Nanobody mutations at the helical face of DinB

The target is the damage-inducible protein DinB from Bacteroidota, and the binder is a nanobody. The site is mostly helical, and it poses a mixed chemical problem. Small and greasy side chains (alanine, isoleucine, methionine) sit among many acidic ones, with an arginine close by. A binder has to cover the greasy patches while placing its charges sensibly. Everything below, structures and binding outcomes alike, was computed from predicted interfaces; nothing has been measured.

Target sequence: MHLQNLTTRFIRYNLWANERLASWLMTVDRNILYEKTGSSFGTIDRTLQHMLSAQIYWLTLFTKGQITEFSQPIRENAVDQIIADLIISSQQLIDGLSVLNEQQLTERIKVSDSTQSRYEYILHIVNHGSYHRGQVVTMCRALGITGEIPVTDYDAYLWWIENM
Starting nanobody: DVQLQASGGGSVQAGGSLRLSCVASQNLGEGFIVGWYRQVPGSQRERVALIIRRVINYAGSVEGRFTISRDNAKNSIYLQMNNLKPEDSAVYYCRAIGRRDYWGQGTQVTVSS

Computed backbone of the complex, before any changes:
């Protein structure tokens, strides 16, 4: 199944990219992750929280048949917990979405004001992650973090899986 | 370049215990995400346990029976496996995720009835 292979590869990329961002963020001073910026969510930790909430929303929708708001309860203890949960939910998305067959992937479902095939929402999940990873890196740079940033481009992932 | 050496596998009766060790060739630092994965033939590797700074996560199938720990002074990651079951039989791999992704060579765990 070409569509299943494509969507599975793309959702696996999402985990790979989040793991690299997470590892890099572990080297960043925790105070930086709470600093206010001019971004939509105000701070890096809030941007990460939004990314996590979105993944949990889609995971819940696709695996449990429940539709939830973006504001799911998330532990507010520390940004490290948000980062850990982002990785765990990325793996859960793989586990739940890689098993969808062609009929399930092409079935159109209504989510909020949109009706799209499931595979389009899977593309959205990954694209949304990429969008906000870019914001996180940019905010870190704006707050004075220097040095190499993780390469999380999709073509880097393709190279990585062919050369592992 | 980091090399990871896994050890401590072996054969044990159900209900028994094993302690896996993974030694890194250099200091990993707290910036690394470290963990243990396992694989049976014909399946993909599955997460067993991760340490993400101070947060520890376990797969549901091993929670309460396995304990992951990390000793940065010894460049080592451990997995204490108690109350082992035949379904825990697998090759166990340690992993360290930093700027690059490093895997140990694996160590076989076999649990007999």
């Amino acid at each position: 199944m070409h569509l299943q292979n494509l969507t599975t590869r793309f959702i696996r990329y999402n985990l790979w990219a989040n793991e690299r961002l997470a590892s890099w963020l572990m080297t960043v001073d925790r105070n930086i992750l709470y600093e206010k910026t001019g971004s939509s969510f105000g701070t890096i930790d809030r941007t990460l929280q939004h990314m996590l909430s979105a993944q949990i929303y889609w995971l819940t929708l696709f695996t449990k048949g429940q539709i939830t708001e973006f504001s799911q309860p998330i532990r507010e203890n520390a940004v490290d917990q948000i980062i850990a949960d982002l990785i765990i939910s990325s793996q859960q998305l793989i586990d739940g979405l890689s098993v969808l067959n062609e009929q399930q992937l092409t079935e159109r479902i209504k989510v909020s004001d949109s009706t799209q095939s499931r595979y389009e929402y899977i593309l959205h999940i990954v694209n949304h992650g990429s969008y906000h990873r870019g914001q996180v890196v940019t905010m870190c740079r704006a707050l004075g973090i220097t040095g190499e940033i993780p390469v999380t481009d999709y073509d880097a992932y393709l190279w990585w899986i062919e050369n592992m | 370049d980091v090399q990871l050496q896994a050890s401590g596998g072996g054969s044990v009766q159900a209900g028994g215990s094993l302690r896996l060790s993974c030694v890194a060739s250099q200091n990993l630092g707290e910036g690394f995400i470290v963990g243990w994965y396992r694989q049976v033939p014909g399946s993909q590797r599955e997460r067993v346990a991760l340490i993400i700074r101070r947060v520890i996560n376990y797969a549901g199938s091993v929670e309460g029976r396995f304990t992951i720990s990390r000793d940065n002074a010894k460049n080592s990651i451990y997995l204490q496996m108690n109350n082992l079951k035949p379904e825990d039989s697998a090759v166990y791999y340690c992993r360290a995720i930093g700027r690059r992704d490093y895997w140990g060579q694996g160590t076989q765990v076999t649990v007999s009835s």

Numbering is sequential along each chain, so it does not follow antibody schemes. In the starting model, the binder's Arg95 (CDR3) formed a salt bridge with the target's Glu19, and Arg53 (CDR2) formed one with Asp80. Ile52 (CDR2) lay against Met26 and Ala84, while Gly31 (CDR1) and Ile97 (CDR3) made backbone hydrogen bonds to Ser23. This design was the first reference.

1. Trial 1 made the CDR1 mutation I33V. What it produced, where the target is concerned, was weaker predicted binding, so the reference stood. Ile33 had rested against the target's Ser23. Val33 could not be placed reliably, so its contacts are unknown. Valine is slightly smaller, and may have filled the space less well.

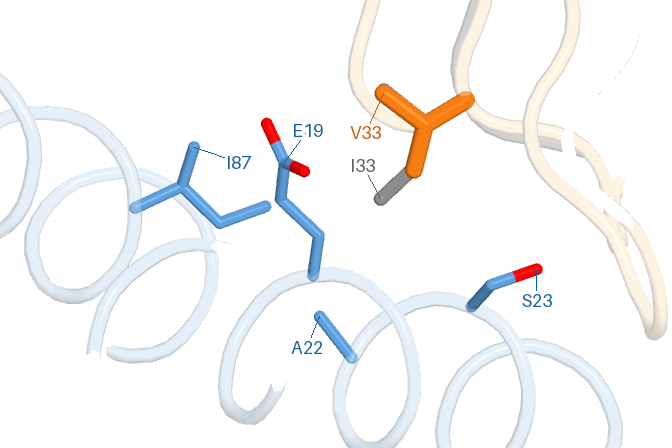
I33V in close-up, with the old side chain gray, the new one orange and target residues Glu19, Ala22, Ser23 and Ile87 blue. Only one of the repeated predictions is pictured each time, with dashes for its possible hydrogen bonds; only those that persist from model to model count as bonds in the text.

2. Trial 2 combined G31F in CDR1 with I52A in CDR2. The double variant was predicted to engage the target less strongly than the reference, which was kept. Gly31 had offered a backbone hydrogen bond to Ser23, and Ile52 had covered Met26 and Ala84. Neither replacement had a dependable position. One mutation added bulk and the other removed it, and the pair cannot show which did the harm.

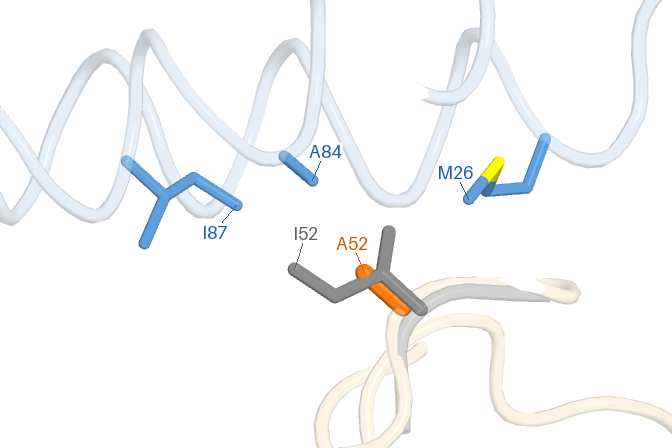
I52A laid onto the earlier design's pose, near target residues Met26, Ala84 and Ile87.

3. Trial 3 made F32Q, also in CDR1. Predicted affinity stayed about the same, and the reference was not replaced. Phe32 had only grazed the target's Ser23, and Gln32 made an equally slight contact with Met26. The side chain probably sits too far out for its chemistry to matter much.

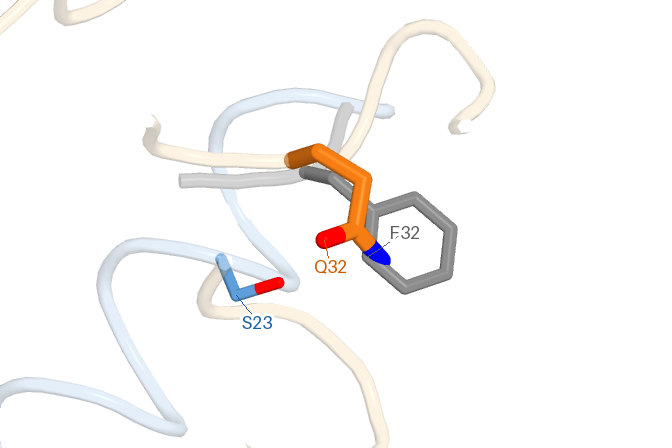
F32Q in close-up, beside target residue Ser23.

4. Trial 4 paired two CDR2 mutations, V55N and N57Y. Scoring suggested poorer binding to the target, and the reference carried on. Val55 had touched Asp80, Gln81 and Ala84, and Asn57 had lain against Ile88. The model gave no reliable position for either new side chain. Swapping greasy valine for polar asparagine may have cost something, but the effect of N57Y cannot be separated from it.

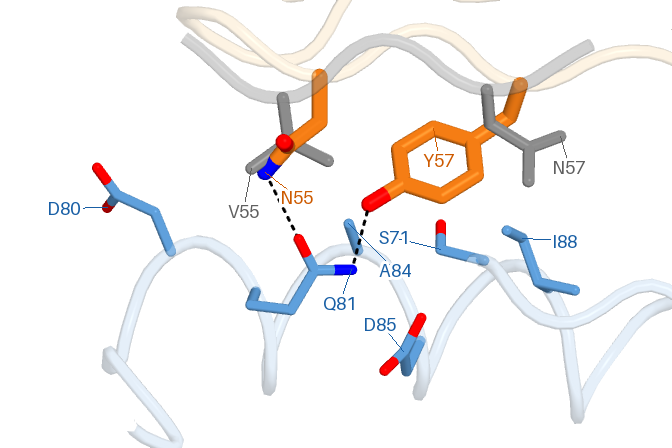
V55N and N57Y in close-up, around target residues Ser71, Asp80, Gln81, Ala84, Asp85 and Ile88.

5. Trial 5 joined V55P in CDR2 to G98D in CDR3. Our model suggested that the pair hindered recognition of the target, and the reference remained in place. Val55 had the same three neighbors as before, and Gly98 sat lightly beside Ser23. Neither new residue was placed with confidence. Asp98 would add negative charge to an already acidic site, a possible reason, though the proline could equally be at fault.

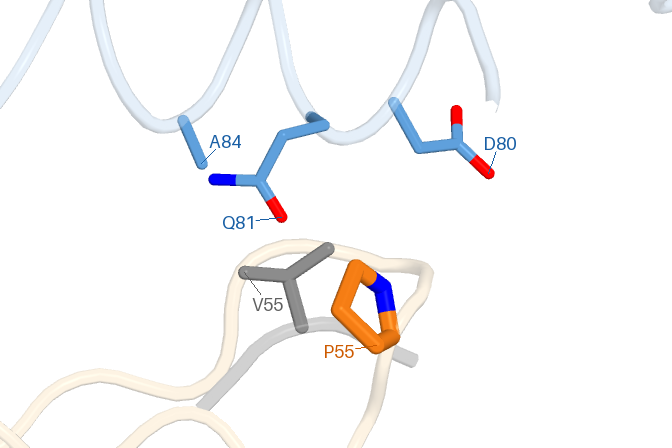
V55P laid onto the earlier design's pose, near target residues Asp80, Gln81 and Ala84.

6. Trial 6 put I52F in CDR2 together with G98L in CDR3. The two made predicted binding weaker, so neither was carried forward. Ile52 had covered Met26 and Ala84, with Gly98 close to Ser23. The new side chains had no trustworthy placement. Both are larger than those they replaced, so crowding is a fair guess, but the blame cannot be divided.

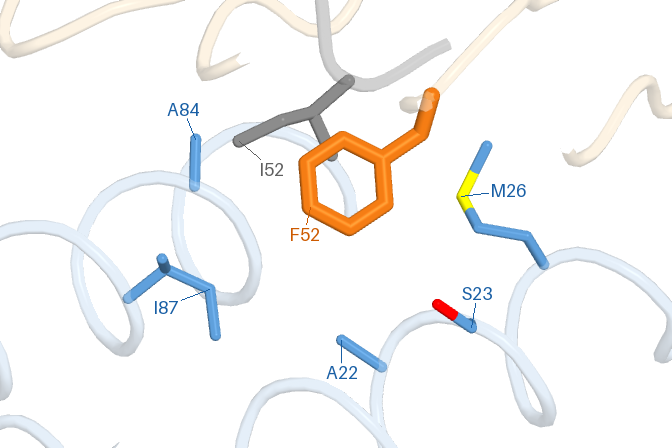
I52F in close-up, among target residues Ala22, Ser23, Met26, Ala84 and Ile87.

7. Trial 7 made I52V alone. What it produced, where the target is concerned, was tighter predicted binding, and the variant became the new reference. Val52 kept Met26 and Ala84 and added contacts with Asp80 and Ile83. The Arg53 side chain also gained a hydrogen bond to the backbone of Leu25, while Val55 let go of Ala84 and Asp101 let go of Trp160. The more compact valine probably fits this greasy patch better.

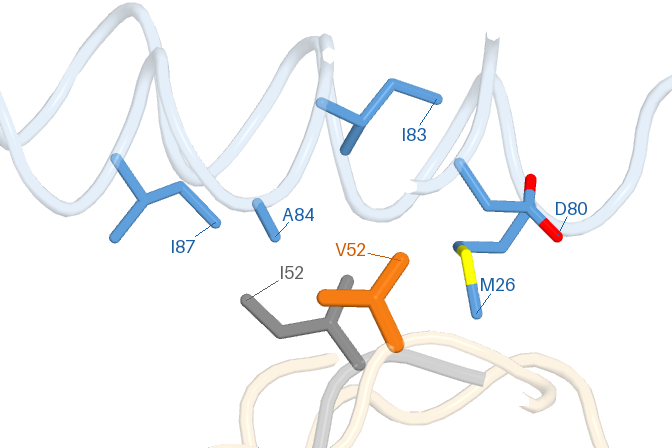
I52V in close-up, with target residues Met26, Asp80, Ile83, Ala84 and Ile87.

8. Trial 8 made D101W in CDR3. The variant was predicted to engage the target less strongly than the reference, which was retained. Asp101 sat near the target's Glu19, two negative charges side by side, so replacing it might have been expected to help. Trp101 had no dependable position, and the contacts do not explain the loss. Its much greater size is one possibility.

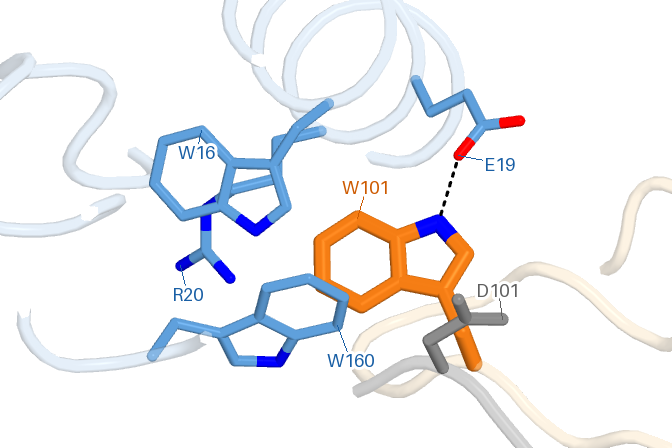
D101W in close-up, near target residues Trp16, Glu19, Arg20 and Trp160.

9. Trial 9 made R99K in CDR3. Predicted affinity stayed about the same, and the reference was left as it was. Arg99 had formed a salt bridge with the target's Glu148. Lys99 keeps the positive charge but lost that partner, making only faint contact with Arg20 and Ser23. The salt bridge therefore seems to have added little to the prediction.

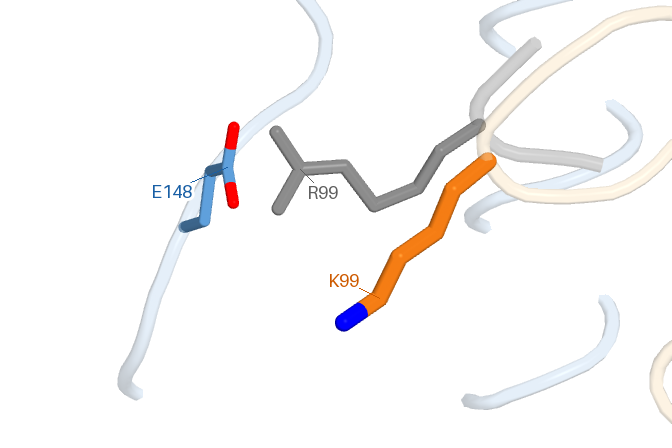
R99K in close-up, beside target residue Glu148.

10. Trial 10 made V55T in CDR2. Scoring suggested poorer binding to the target, and the mutation was dropped. Val55 had been in contact with Asp80 and Gln81, while Thr55 could not be positioned reliably. Threonine is close to valine in size but carries a hydroxyl, so the added polarity is the likelier cause.

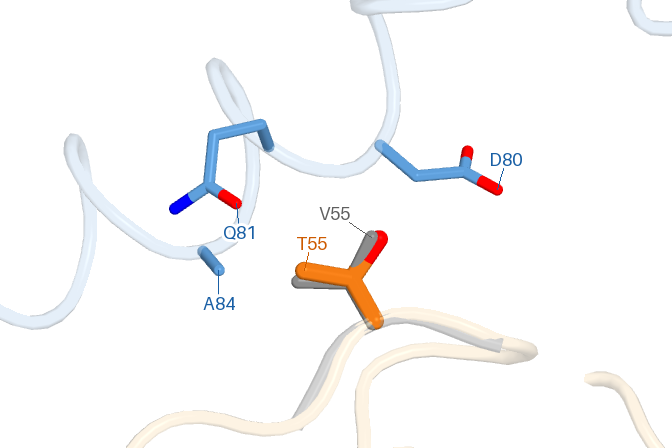
V55T laid onto the earlier design's pose, near target residues Asp80, Gln81 and Ala84.

11. Trial 11 combined R53H in CDR2 with D101I in CDR3. Our model suggested that the pair hindered recognition of the target, and the reference held. Arg53 had bridged to Asp80, touched Met26 and hydrogen-bonded to the backbone of Leu25 and Met26, though it also sat near the like-charged Arg30. His53 bonded to Glu19 instead, and Ile101 lay against Asn77. The binder had settled in a different pose, so neither mutation can be singled out.

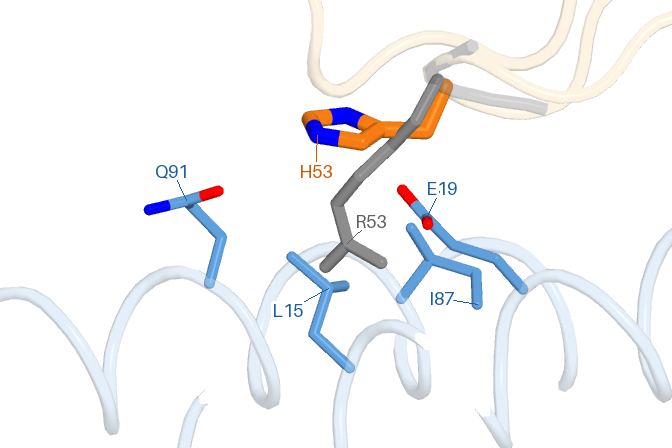
R53H with the old binder laid onto the new pose, near target residues Leu15, Glu19, Ile87 and Gln91.

12. Trial 12 made I33Y in CDR1. It made predicted binding much weaker, and the reference was unchanged. In the current reference, Ile33 nestled against Ala22, Met26 and Ile87, a greasy part of the target. No credible position was found for Tyr33. Its larger ring, with a polar hydroxyl, was probably too big for the space.

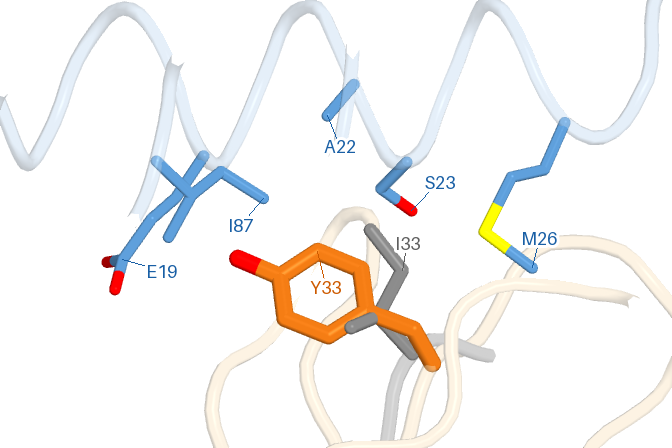
I33Y in close-up, among target residues Glu19, Ala22, Ser23, Met26 and Ile87.

13. Trial 13 made I33L at the same position. What it produced, where the target is concerned, was far weaker predicted binding, so Ile33 stayed. The same three target neighbors were at stake, and Leu33 could not be placed with confidence either. Leucine is as greasy and as large as isoleucine but branches differently, which suggests that shape matters here.

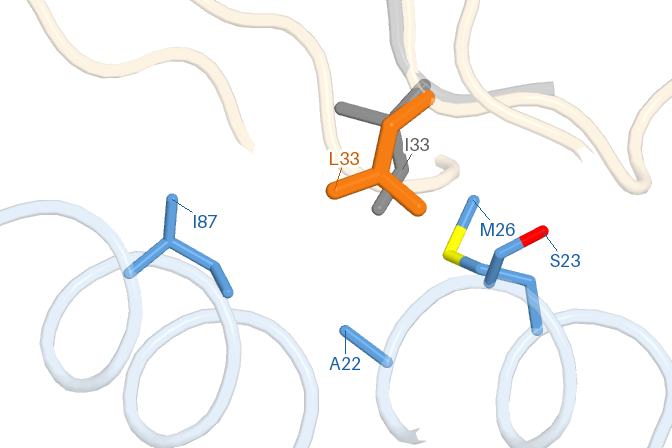
I33L in close-up, among target residues Ala22, Ser23, Met26 and Ile87.

14. Trial 14 made R53Y in CDR2. The variant was predicted to engage the target far less strongly than the reference, which was kept. Arg53 still had its salt bridge to Asp80, its backbone hydrogen bonds and its uneasy closeness to Arg30. Tyr53 had no reliable placement. A bulky aromatic ring may simply not be accommodated here.

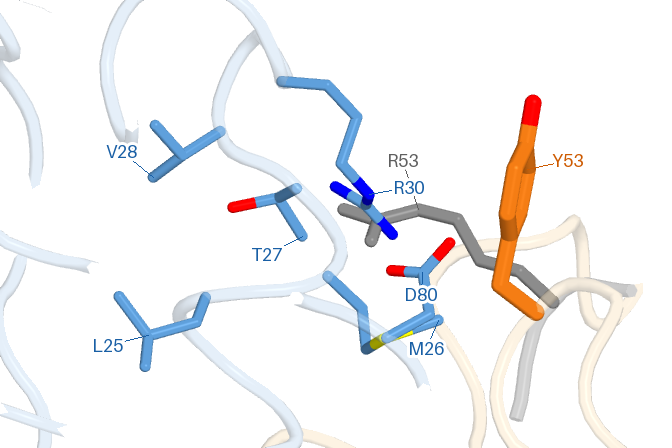
R53Y in close-up, around target residues Leu25, Met26, Thr27, Val28, Arg30 and Asp80.

15. Trial 15 made R53G. Predicted affinity went up, and this variant became the reference. Gly53 gave up every strong contact of Arg53, keeping only light touches on Met26, Arg30 and Asp80. The backbone of the binder's Arg54 gained a hydrogen bond to Asp80, while Val52 lost its contact with Asp80 and Gly98 its backbone hydrogen bond to Ser23. Removing a bulky positive charge from beside Arg30 may have outweighed the losses.

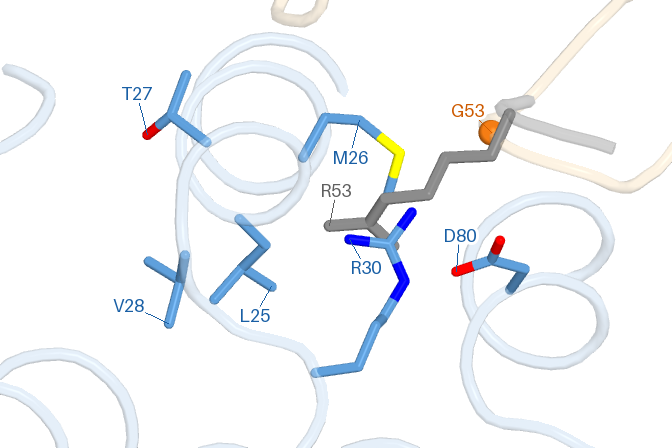
R53G in close-up, around target residues Leu25, Met26, Thr27, Val28, Arg30 and Asp80.

16. Trial 16 made G31A in CDR1. Scoring suggested much poorer binding to the target, and the reference kept its glycine. The backbone of Gly31 had been hydrogen-bonded to Ser23. Ala31 lost that bond and only brushed Met26 and Thr27, and the whole pose shifted. Even one added methyl group was apparently hard to accommodate.

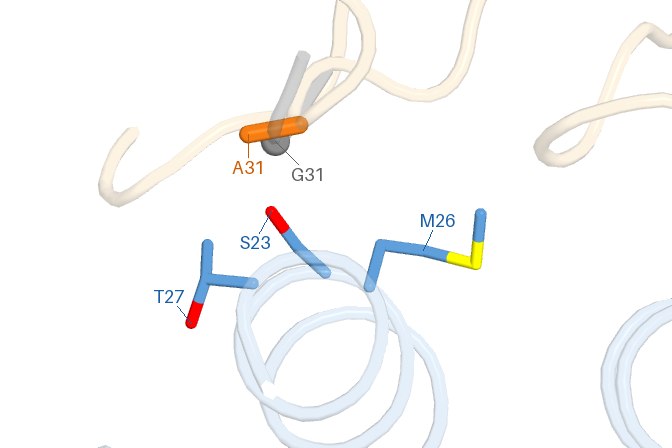
G31A in close-up, near target residues Ser23, Met26 and Thr27.

17. Trial 17 combined V55A in CDR2 with I97L in CDR3. Our model suggested that the pair greatly enhanced recognition of the target, and it became the reference. Ala55 kept the contacts with Asp80 and Gln81, and Leu97 kept Glu19. Asn57 gained a hydrogen bond to Gln81. At Ser23, backbone hydrogen bonds from Gly31 and residue 97 gave way to one from Gly98. These modest changes do not fully explain so large a gain, and the credit is shared.

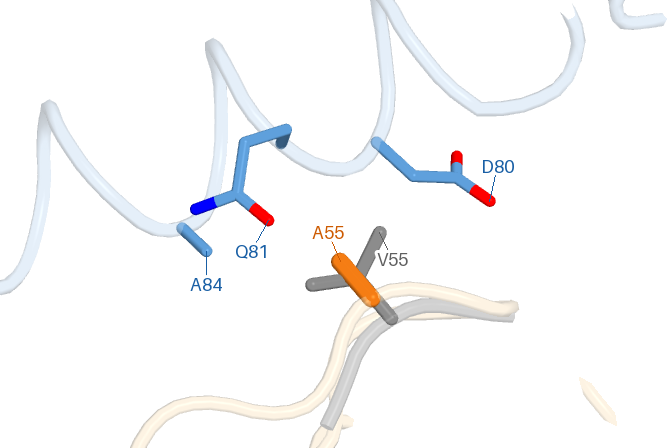
V55A in close-up, near target residues Asp80, Gln81 and Ala84.

18. Trial 18 made L97H in CDR3. It made predicted binding much weaker, and Leu97 was retained. On contacts alone His97 looked richer: it touched Glu19 and Arg20 and hydrogen-bonded to Ser23 through both backbone and side chain. Ile33 also reached Ser23, and Asn57 bonded to Asp85, though Gly98 lost its bond to Ser23. The contacts do not account for the drop; replacing a greasy side chain with a polar one may.

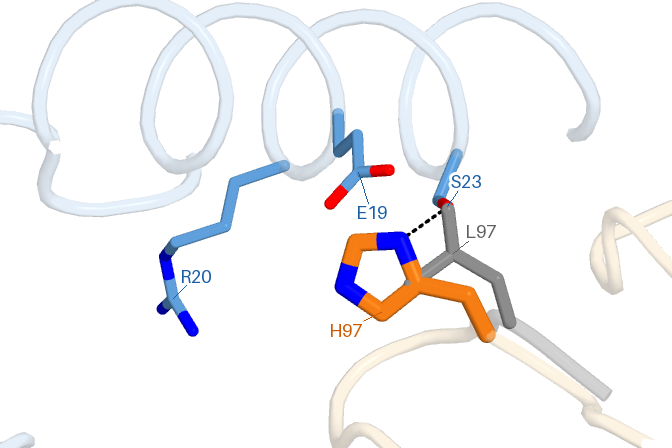
L97H in close-up, near target residues Glu19, Arg20 and Ser23.

The overall best was the reference set in trial 17, which carries I52V, R53G, V55A and I97L and is predicted to bind far better than the starting design.

Final nanobody: DVQLQASGGGSVQAGGSLRLSCVASQNLGEGFIVGWYRQVPGSQRERVALIVGRAINYAGSVEGRFTISRDNAKNSIYLQMNNLKPEDSAVYYCRALGRRDYWGQGTQVTVSS

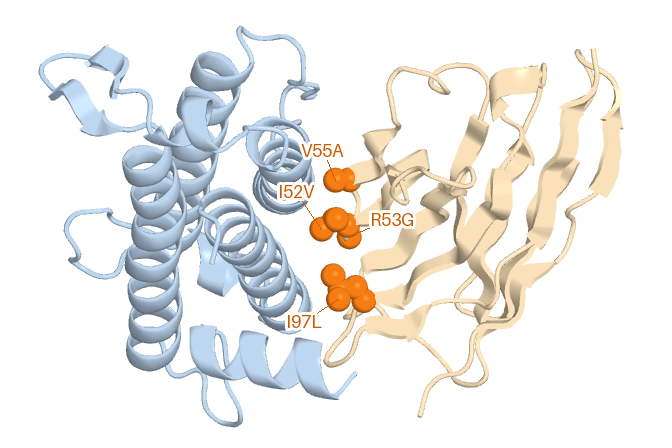
The whole final complex, with the target pale blue, the binder pale orange and the side chains that differ from the start as orange spheres.

What this target wants from a binder

The predictions favor a compact, greasy CDR2 against the helix carrying Asp80, Ile83, Ala84 and Ile88. Position 52 wants valine; alanine and phenylalanine fared worse, though each came with a second mutation. Position 55 seems to want something small and nonpolar. Threonine lost on its own, asparagine and proline lost in pairs, and alanine did well only alongside I97L. Position 53 favors glycine, with tyrosine strongly disfavored.

In CDR1, position 33 wants isoleucine specifically, since valine, leucine and tyrosine all lost. Position 31 should stay glycine. In CDR3, leucine at 97 is favored over histidine, but its advantage over isoleucine was never isolated. Asp101 is best left alone despite its closeness to Glu19.

Arg95 with Glu19 and Arg47 with Glu69 pair opposite charges in the final model. Neither was varied, so their importance is assumed rather than tested. Positions 32 and 99 tolerated change and look like the freest places to explore.

The main things to avoid are added bulk at 31 and 53 and polar groups at 55. Nor should contacts simply be counted: R53G gave up a salt bridge and was predicted to improve, while L97H gained hydrogen bonds and was predicted to fail.